The surface this binder covers is a mostly helical patch, edged by loops and short strands, on an XRE family DNA-binding transcriptional regulator from Bacillota. The binder is an antibody Fv. Every structure and every change in binding described here comes from computation, not measurement.

The target, which may be one domain of the protein: MEKNEIKVTYSPLWKLLIDRKMAKSELRSKTHIAASTFTKMNNDQMVSMDVIARICDELQCTFDDVVQIEKESEEGAEA

The starting antibody: VH: QVQLKESGPGILQPSQTLSLTCSFSGFILDDYANLVSWIRQPSGKGLEWLAHILNEYFIHYNPSLKSRLKISKDTSNNQVFLKITSVDTADTATYYCVQGIKDYWGQGTSVTVSS VL: DIVLTQSPGSLAVSLGQRATISCRASESRVDGRPIEIHWYQQKPGQPPKLLIYRNSKLESGIPDRFSGSGSRTDFTLTINPVEADDVATYYCQQSGRYTATFGAGTKLEIK

The predicted pose of the binder on its target:
């Protein structure tokens, strides 16, 4: 029986920043999130809900706009 | 200077698979900042969004075409690919690749599916 | 899916006058967010060019005689004053987290 590790991705956030024409460094400075925390996010590592909430407040978006459970993309991805 | 260039077969027959390549210069394709989209336009008609890719975990397709579309990327060669299976004459169009929030469009590549 | 309905399909405007192009969305929200509309200009033989993004933000290098407005489901591109170089087809687009859609386009001509 294989063990499945639950993983996350911040790909939704990176896409949102592209849509907003916002650099990661700009987001970090506006949210006052530590550089080490952004390094974790760049590596798709989990961060505290406080960090996610601060990003949502700055961008006026929801948790779904920032993070999702990582799954292999296939044909007909969710619309 | 960022540039995108599409390439494809030009002409193909019904039922074949259309294979398109988008090649990038002026930056390095990565998994975080380079959302790439494919958009097509039949002659004299409107724009139709087909797909986008950020990375292997963030890929989405036009729902009406999803069973025929496959997008992928090769970061080592700085390229993005689109395949469309089982083509017919309705797939005749100019195909564009686009990077980011539509600031960088390729010139387009013309594809004709002849009967 | 979000459907964008542009009107009119074409219009003819005298040089120096105002042109107004409408884009109506079938829903006010996509992926849990309010709809945001982008506007493109396309001249024959060229790829589209972004004019306005996120409803009203002017793209760098685009003259301010182009403006965008609207909210919820009703959005407008305004060209004032119209110049000869503005003869083109104009498209609205929305893009959510997962997918995107375009309007059918509006042709602008000089009368």
């Amino acid at each position: 029986m294989e063990k499945n590790e639950i993983k996350v991705t911040y790909s939704p956030l990176w896409k949102l920043l592209i849509d907003r024409k916002m650099a990661k460094s700009e987001l970090r400075s506006k949210t006052h999130i530590a550089a080490s925390t952004f390094t974790k996010m760049n590596n798709d590592q989990m961060v505290s809900m406080d960090v996610i909430a601060r990003i949502c407040d700055e961008l006026q978006c929801t948790f779904d706009d920032v993070v999702q459970i990582e799954k292999e993309s296939e044909e007909g991805a969710e619309a | 200077q960022v540039q995108l260039k599409e390439s494809g077969p030009g002409i193909l027959q019904p039922s074949q698979t259309l294979s398109l390549t988008c090649s990038f210069s002026g930056f390095i394709l990565d998994d975080y900042a380079n959302l790439v989209s494919w958009i097509r336009q039949p002659s004299g008609k409107g724009l139709e969004w087909l797909a986008h890719i950020l990375n292997e975990y963030f890929i989405h397709y036009n729902p009406s075409l999803k069973s025929r579309l496959k997008i992928s990327k090769d970061t080592s060669n700085n390229q993005v690919f689109l395949k469309i299976t089982s083509v017919d004459t309705a797939d005749t169009a100019t195909y564009y690749c686009v990077q980011g929030i539509k600031d960088y469009w390729g010139q387009g590549t013309s594809v004709t599916v002849s009967s | 899916d979000i459907v964008l309905t542009q009107s009119p399909g074409s219009l003819a405007v005298s040089l120096g006058q105002r042109a107004t192009i409408s884009c109506r969305a079938s829903e006010s929200r996509v992926d849990g967010r309010p709809i945001e509309i982008h506007w493109y200009q396309q001249k024959p033989g060229q790829p589209p060019k972004l004019l306005i993004y996120r409803n009203s933000k002017l793209e760098s290098g685009i003259p301010d005689r182009f403006s965008g407005s609207g909210s919820r489901t009703d959005f407008t591109l305004t060209i004032n004053p119209v110049e000869a170089d503005d003869v083109a087809t104009y498209y609205c687009q929305q893009s959510g987290r997962y997918t995107a859609t375009f309007g059918a386009g509006t042709k602008l001509e000089i009368k």

Antibody residues are marked HC or LC, for heavy or light chain, and numbered sequentially along each chain. Unmarked residues belong to the target. Each round makes substitutions in the template, meaning the best design so far, and is judged against it.

Q: Is the LC Tyr53→Arg variant predicted to bind more tightly than the template?

A: No, less tightly. This framework tyrosine rests against Lys21. Arginine keeps the contact but brings a positive charge close to the lysine's own, which may cost more than is gained by new packing between HC Ile101 and Ile18.

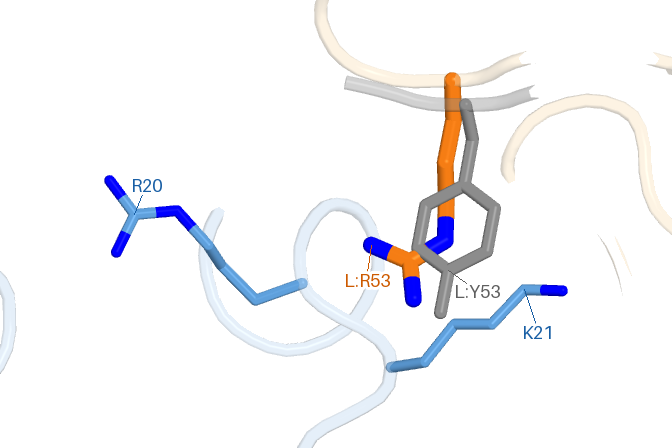
LC Tyr53→Arg near Arg20 and Lys21, with the old side chain in gray, the new one in orange and target residues in blue. Dashes in these pictures mark polar contacts in a single prediction; the text goes by what most predictions agree on, which may be fewer bonds.

Q: Are HC Leu35→Gly, HC His60→Asp, HC Asp103→Ala and LC Arg33→Tyr together likely to gain or lose affinity?

A: Likely to lose a great deal, and no reliable binding arrangement emerges. In the template, HC Leu35 sits against Lys15 and Ile18, HC Asp103 forms a salt bridge with Lys21, and LC Arg33 forms one with Asp65. HC His60 has no consistent contact. Removing hydrophobic bulk and charge pairing at once is plausibly too much, though no single substitution can be blamed.

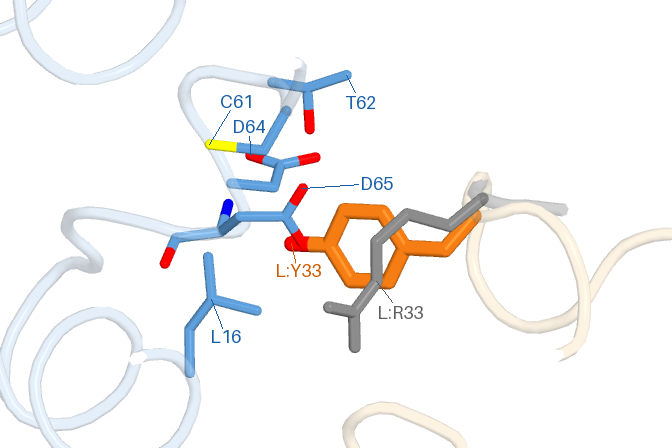
LC Arg33→Tyr, overlaid on the template's pose, near Leu16, Thr62, Asp64 and Asp65.

Q: How do HC Leu35→Phe, HC Leu54→Gln, HC Phe58→Glu and LC Arg97→Trp affect predicted affinity?

A: It decreases sharply, and the antibody cannot be placed with confidence. HC Leu54 normally touches Ser11, and HC Phe58 covers Ser11, Pro12 and Lys15, so polar replacements may suit this snug spot poorly. The variant also puts a bulkier group where HC Leu35 meets Ile18 and gives up the salt bridge from LC Arg97 to Asp65.

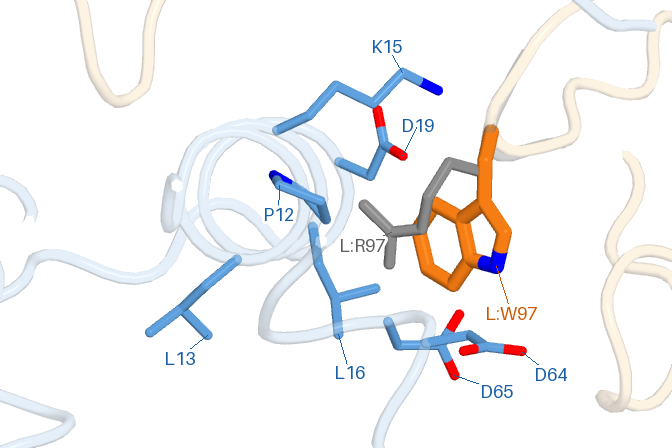
LC Arg97→Trp, overlaid on the template's pose, near Lys15, Leu16, Asp64 and Asp65.

Q: What do HC Tyr61→Arg and LC Tyr53→Arg do to the modelled strength of the complex?

A: They weaken it. HC Tyr61 lies against Glu75, and its replacement finds no lasting partner despite carrying the opposite charge to that glutamate. LC Arg53 still touches Lys21, and HC Ile101 again reaches Ile18. Since the LC substitution is unfavorable alone, it may account for the decline.

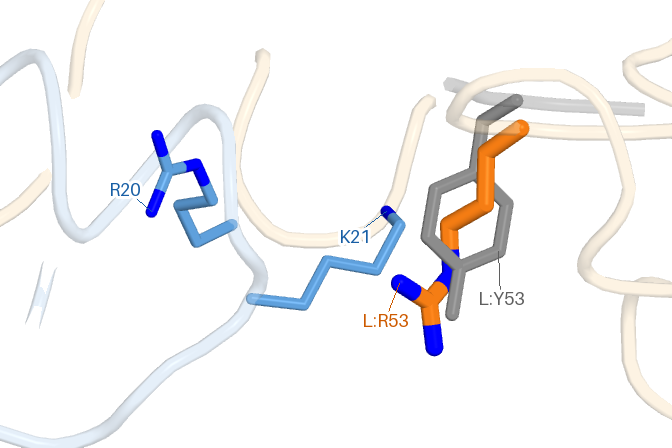
LC Tyr53→Arg beside Arg20 and Lys21.

Q: Should LC Glu59→Tyr be considered a gain-of-binding variant?

A: No, predicted binding is neutral. This CDR-L2 position trades a salt bridge with Lys21 for packing against it, and the backbone of HC Gly100 gains a hydrogen bond to the same lysine. Lysine offers a greasy stem as well as a charged tip, so the trade may be roughly even. The template keeps its glutamate.

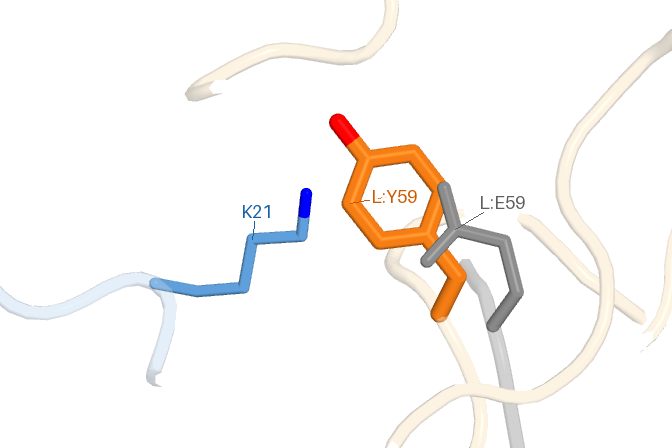
LC Glu59→Tyr beside Lys21.

Q: With LC Arg97→Gly and LC Tyr98→Phe, is the antibody expected to bind more tightly?

A: No, far less tightly, with no dependable pose. Of these CDR-L3 neighbors, LC Tyr98 has no regular contact, whereas LC Arg97 pairs with Asp65. That makes the arginine the likelier culprit, through its lost charge or the flexibility glycine adds, but it is not tested alone.

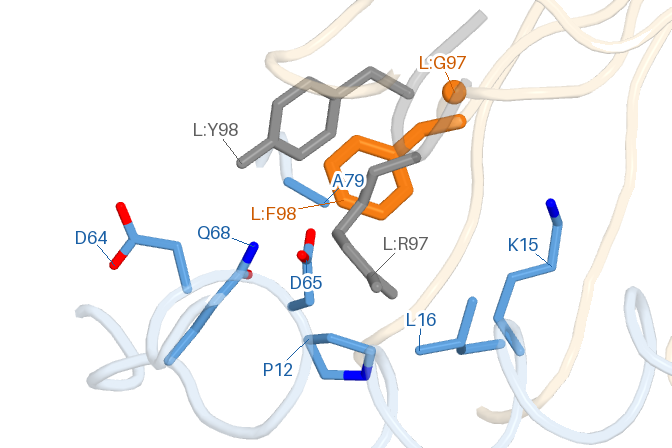
LC Arg97→Gly and LC Tyr98→Phe near Pro12, Lys15, Asp64 and Asp65.

Q: Is the variant with LC Arg33→Tyr and LC Gly96→Ser likely to gain or lose affinity?

A: Likely to lose it. In CDR-L1, the new tyrosine still lies against Asp65 and hydrogen bonds to it and to Thr62, but the salt bridge is gone. LC Ser96 preserves the glycine's backbone hydrogen bond to Lys15, and HC Tyr32 gains packing on Asn42. The new contacts evidently do not ensure a better complex, and either substitution could be responsible.

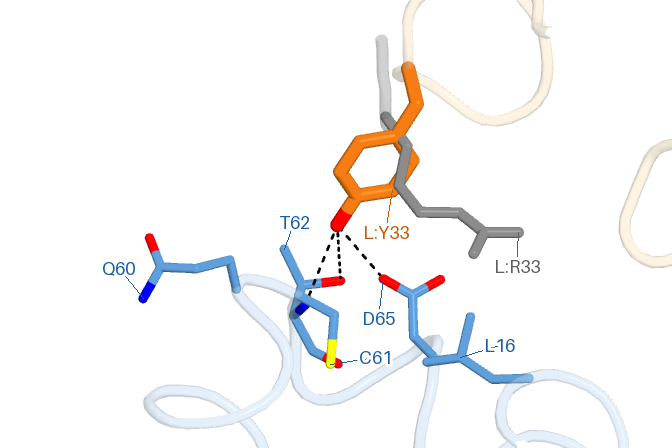
LC Arg33→Tyr near Leu16, Thr62 and Asp65.

Q: What is the computed effect on affinity of HC Tyr32→Asn, HC Phe58→Tyr, LC Arg33→Ser and LC Tyr53→Phe?

A: Nothing discernible, so the template stays. HC Asn32 still touches Trp14 and hydrogen bonds to the backbone of Asn42. Both aromatic swaps preserve their packing, HC Tyr58 on Ser11, Pro12 and Lys15, and LC Phe53 on Lys21. LC Ser33 only grazes Asp65, which suggests that the salt bridge from this position is dispensable, at least in this combination.

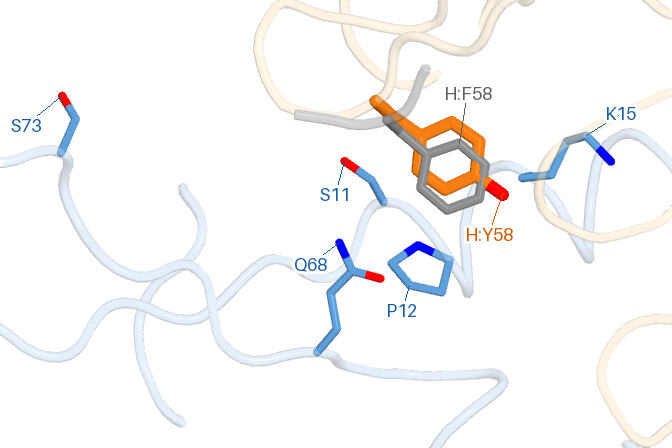
HC Phe58→Tyr near Ser11, Pro12, Lys15 and Gln68.

Q: What do HC Phe58→Trp and LC Arg29→Tyr do to the predicted strength of the complex?

A: They strengthen it, and this variant becomes the template. The larger ring in CDR-H2 stays on Ser11 and Pro12 but reaches Gln68 in place of Lys15. The antibody shifts, and LC Tyr98 gains a hydrogen bond to Gln68. LC position 29 has no stable contact before or after, so tryptophan's broader surface is the more obvious explanation, though the pair cannot be separated.

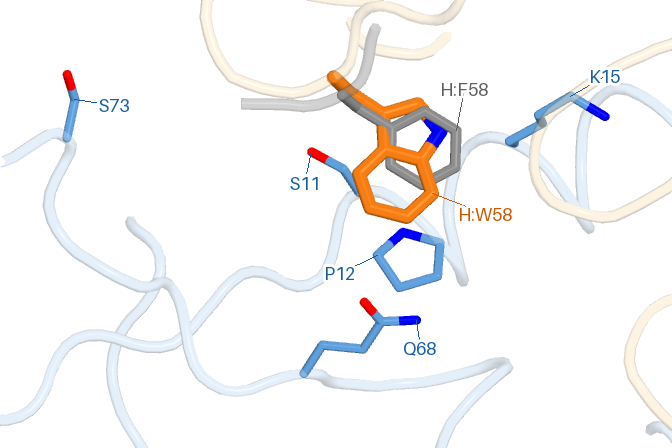
HC Phe58→Trp near Ser11, Pro12, Lys15 and Gln68.

Q: Does LC Tyr53→Gln count as a gain-of-binding variant?

A: No, it is predicted to lose binding. Glutamine touches Lys21 as tyrosine does, and LC Ser95 even gains a hydrogen bond to Lys15. Glutamine is uncharged, so repulsion cannot be the whole story at this position, and the contacts leave the loss unexplained.

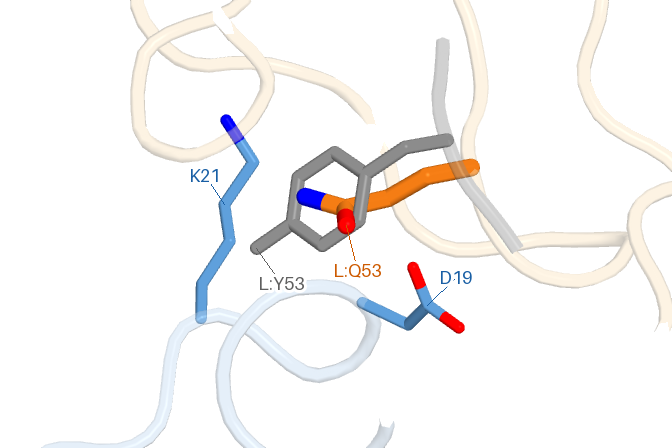
LC Tyr53→Gln near Asp19 and Lys21.

Q: Do HC Ala33→Asn and HC Leu35→Thr make the modelled binding tighter?

A: No, it is about as tight, and neither is kept. In CDR-H1, the shorter threonine only brushes Lys15 and Ile18, where leucine packs against them. The asparagine skims Ile18, as alanine does, and also Lys24. The pose moves and LC Arg97 picks up a hydrogen bond to Thr62, perhaps offsetting the looser fit.

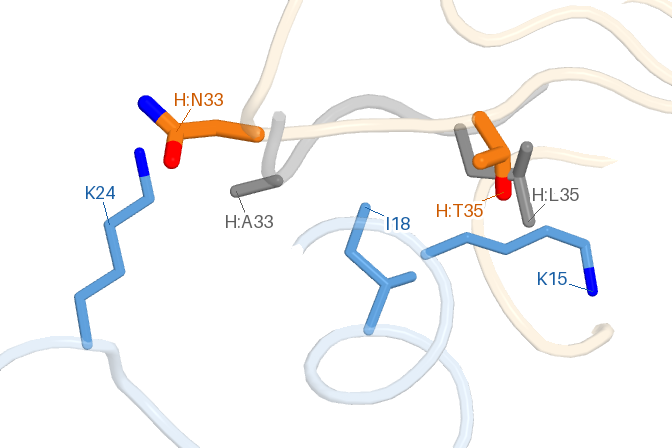
HC Leu35→Thr and HC Ala33→Asn near Lys15, Ile18 and Lys24.

Q: Are HC Tyr32→Met, HC Leu54→Tyr, HC Trp58→Phe and LC Arg97→Asp likely to gain or lose affinity?

A: Likely to lose heavily. LC Arg97 lies against Asp64 and pairs with Asp65, while the aspartate replacing it, plausibly repelled, holds no contact. The antibody repositions: HC position 32 leaves Trp14 and Ile18, HC Tyr54 moves from Ser11 to Trp14 and Lys24, and HC Phe58 slides off Pro12 and Gln68 toward Trp14, Lys15 and Ile18. Some new packing appears, but the HC Asn55 hydrogen bond to Ser11 and the LC Glu59 salt bridge to Lys21 both disappear.

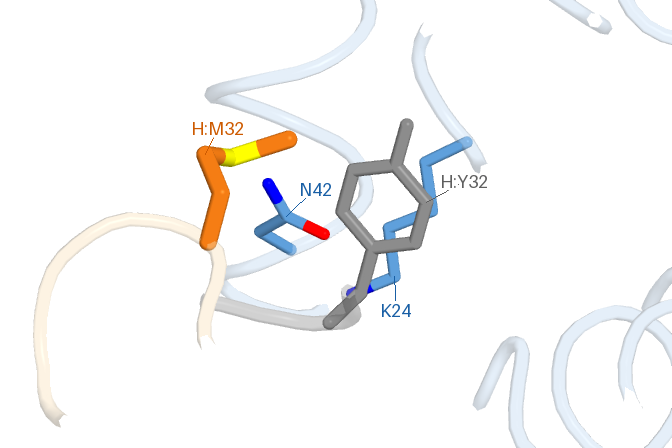
HC Tyr32→Met near Lys24 and Asn42, with the template overlaid on the new pose.

Q: How does HC Asn55→Asp affect predicted affinity?

A: Affinity increases, and the substitution joins the template. Both CDR-H2 side chains hydrogen bond to Ser11, but a charged carboxylate may be the better acceptor for its hydroxyl. The pose also adjusts, letting HC Asp31 hydrogen bond to the backbone at Lys24 and Ser25. HC Trp58 and LC Tyr98 let go of Gln68, and LC Arg54 stops packing on Arg20, so those contacts appear expendable.

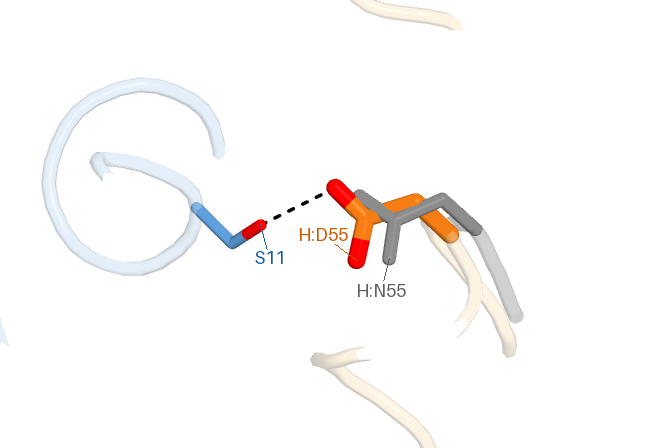
HC Asn55→Asp beside Ser11.

Q: What do HC Leu35→Gly, HC Trp58→Phe, LC Arg33→Tyr and LC Pro34→Lys do to the computed strength of the complex?

A: They weaken it greatly, leaving no trustworthy pose. The variant removes the leucine on Lys15 and Ile18, shrinks the ring over Ser11 and Pro12, and gives up a salt bridge to Asp65. LC Pro34 has no regular contact but may shape its loop. HC Leu35→Gly and LC Arg33→Tyr also appear together in the second round, which makes them suspects without separating them.

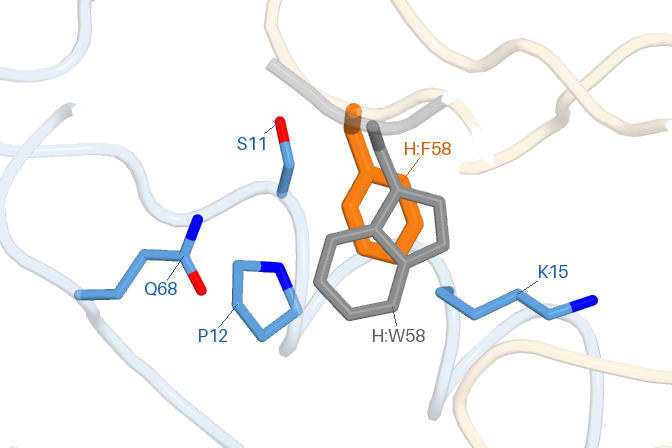
HC Trp58→Phe near Ser11, Pro12, Lys15 and Gln68.

Q: Should HC Lys102→Phe be considered a gain-of-binding variant?

A: No, modelled binding is neutral, and the template is unchanged. Neither side chain at this CDR-H3 position holds on to the target. HC Ile101 gains packing on Asp19 and LC Arg54 returns to Arg20, while HC Asp31 loses a hydrogen bond to the Lys24 backbone. These small changes may cancel.

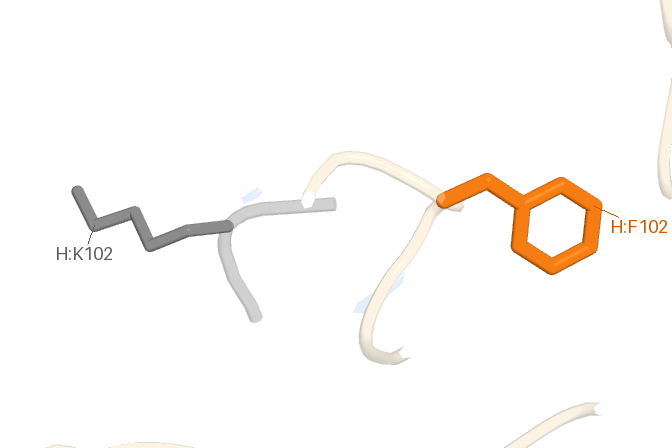
HC Lys102→Phe, with the template overlaid on the new pose and no target residue close enough to draw.

Q: Is the variant with HC Ile28→Ser, HC Leu29→Asp, HC Lys102→Phe and HC Asp103→Glu predicted to bind more tightly?

A: Yes, more tightly, and all four pass into the template. HC Asp103 has by now lost steady contact with Lys21, and the longer glutamate restores the salt bridge. The other three positions have no consistent contacts before or after. The previous round's small changes recur, and HC Ala33 now packs on Trp14. With HC Lys102→Phe neutral alone, glutamate's reach is a plausible explanation, though the CDR-H1 substitutions may help indirectly.

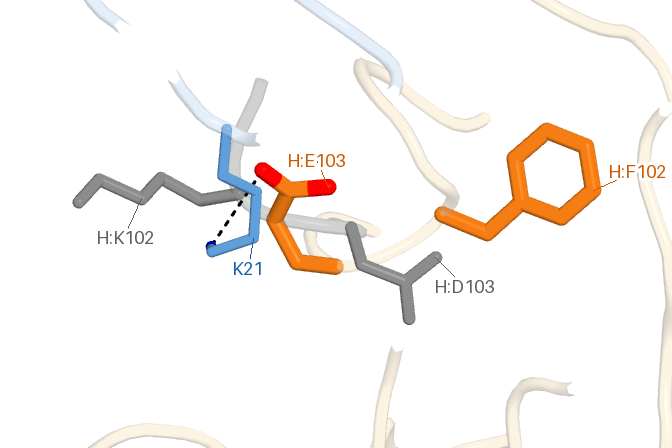
HC Asp103→Glu and HC Lys102→Phe near Lys21.

Q: Are LC Tyr53→Asn and LC Lys57→Asn likely to gain or lose affinity?

A: Likely neither, so they are not kept. LC Asn53 maintains contact with Lys21, and LC position 57 stays unengaged. LC Arg54 no longer holds its charge close to Arg20, which might offset a cost elsewhere. In this setting, LC position 53 evidently does not need a ring.

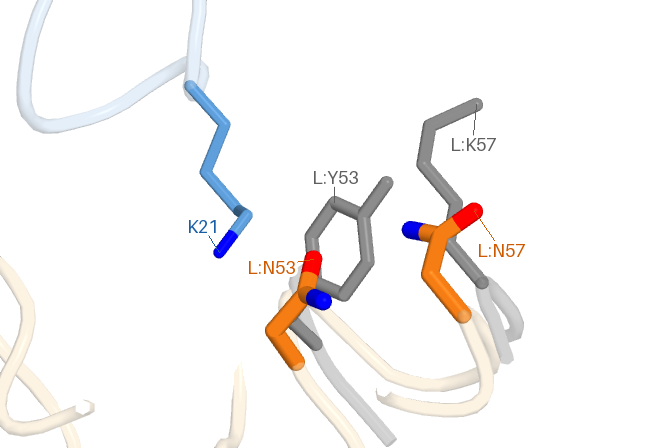
LC Tyr53→Asn and LC Lys57→Asn near Lys21.

The best design overall comes from round sixteen. It carries HC Ile28→Ser, HC Leu29→Asp, HC Asn55→Asp, HC Phe58→Trp, HC Lys102→Phe, HC Asp103→Glu and LC Arg29→Tyr. It is predicted to bind far better than the starting antibody, with a confidently modelled interface.

Its sequence: VH: QVQLKESGPGILQPSQTLSLTCSFSGFSDDDYANLVSWIRQPSGKGLEWLAHILDEYWIHYNPSLKSRLKISKDTSNNQVFLKITSVDTADTATYYCVQGIFEYWGQGTSVTVSS VL: DIVLTQSPGSLAVSLGQRATISCRASESYVDGRPIEIHWYQQKPGQPPKLLIYRNSKLESGIPDRFSGSGSRTDFTLTINPVEADDVATYYCQQSGRYTATFGAGTKLEIK

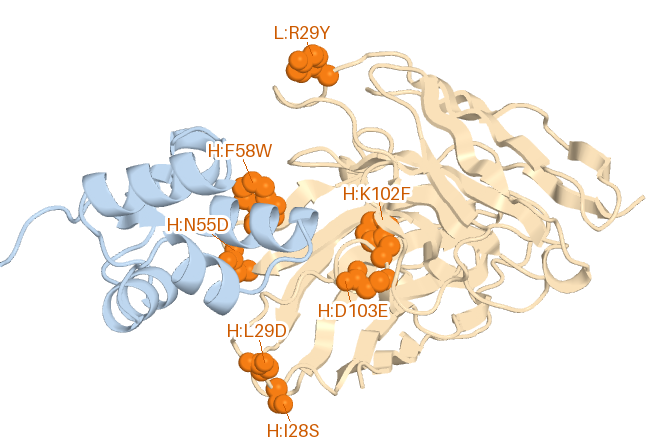
The final complex, with the target in pale blue, the binder in pale orange and side chains that differ from the start as orange spheres.

So what does this target want? Along the helix from Ser11 to Ile18, the predictions favor hydrophobic cover: a large aromatic at HC position 58 over Ser11, Pro12 and Lys15, supported by HC Leu54, HC Leu35 and HC Ile101. They also favor aspartate at HC position 55 as a partner for Ser11, the only improvement traced to a single substitution. At the edge of the patch, HC Asp31 hydrogen bonds to Lys24 and Ser25.

Elsewhere, the predictions favor complementary charge with enough reach. Lys21 pairs with glutamates at HC position 103 and LC position 59, although tyrosine serves about as well at the latter, and LC Tyr53 packs alongside. The acidic Asp19, Asp64 and Asp65 are met by LC Arg33 and LC Arg97. In the final model, LC Arg33 makes the salt bridges and LC Arg97 hydrogen bonds to the Asp64 backbone.

The predictions argue against arginine or glutamine at LC position 53. They also counsel against replacing LC Arg97, putting glycine or phenylalanine at HC position 35, or putting tyrosine at LC position 33. Every variant with one of those last changes is predicted to bind less well, though each carries other substitutions that may share the blame.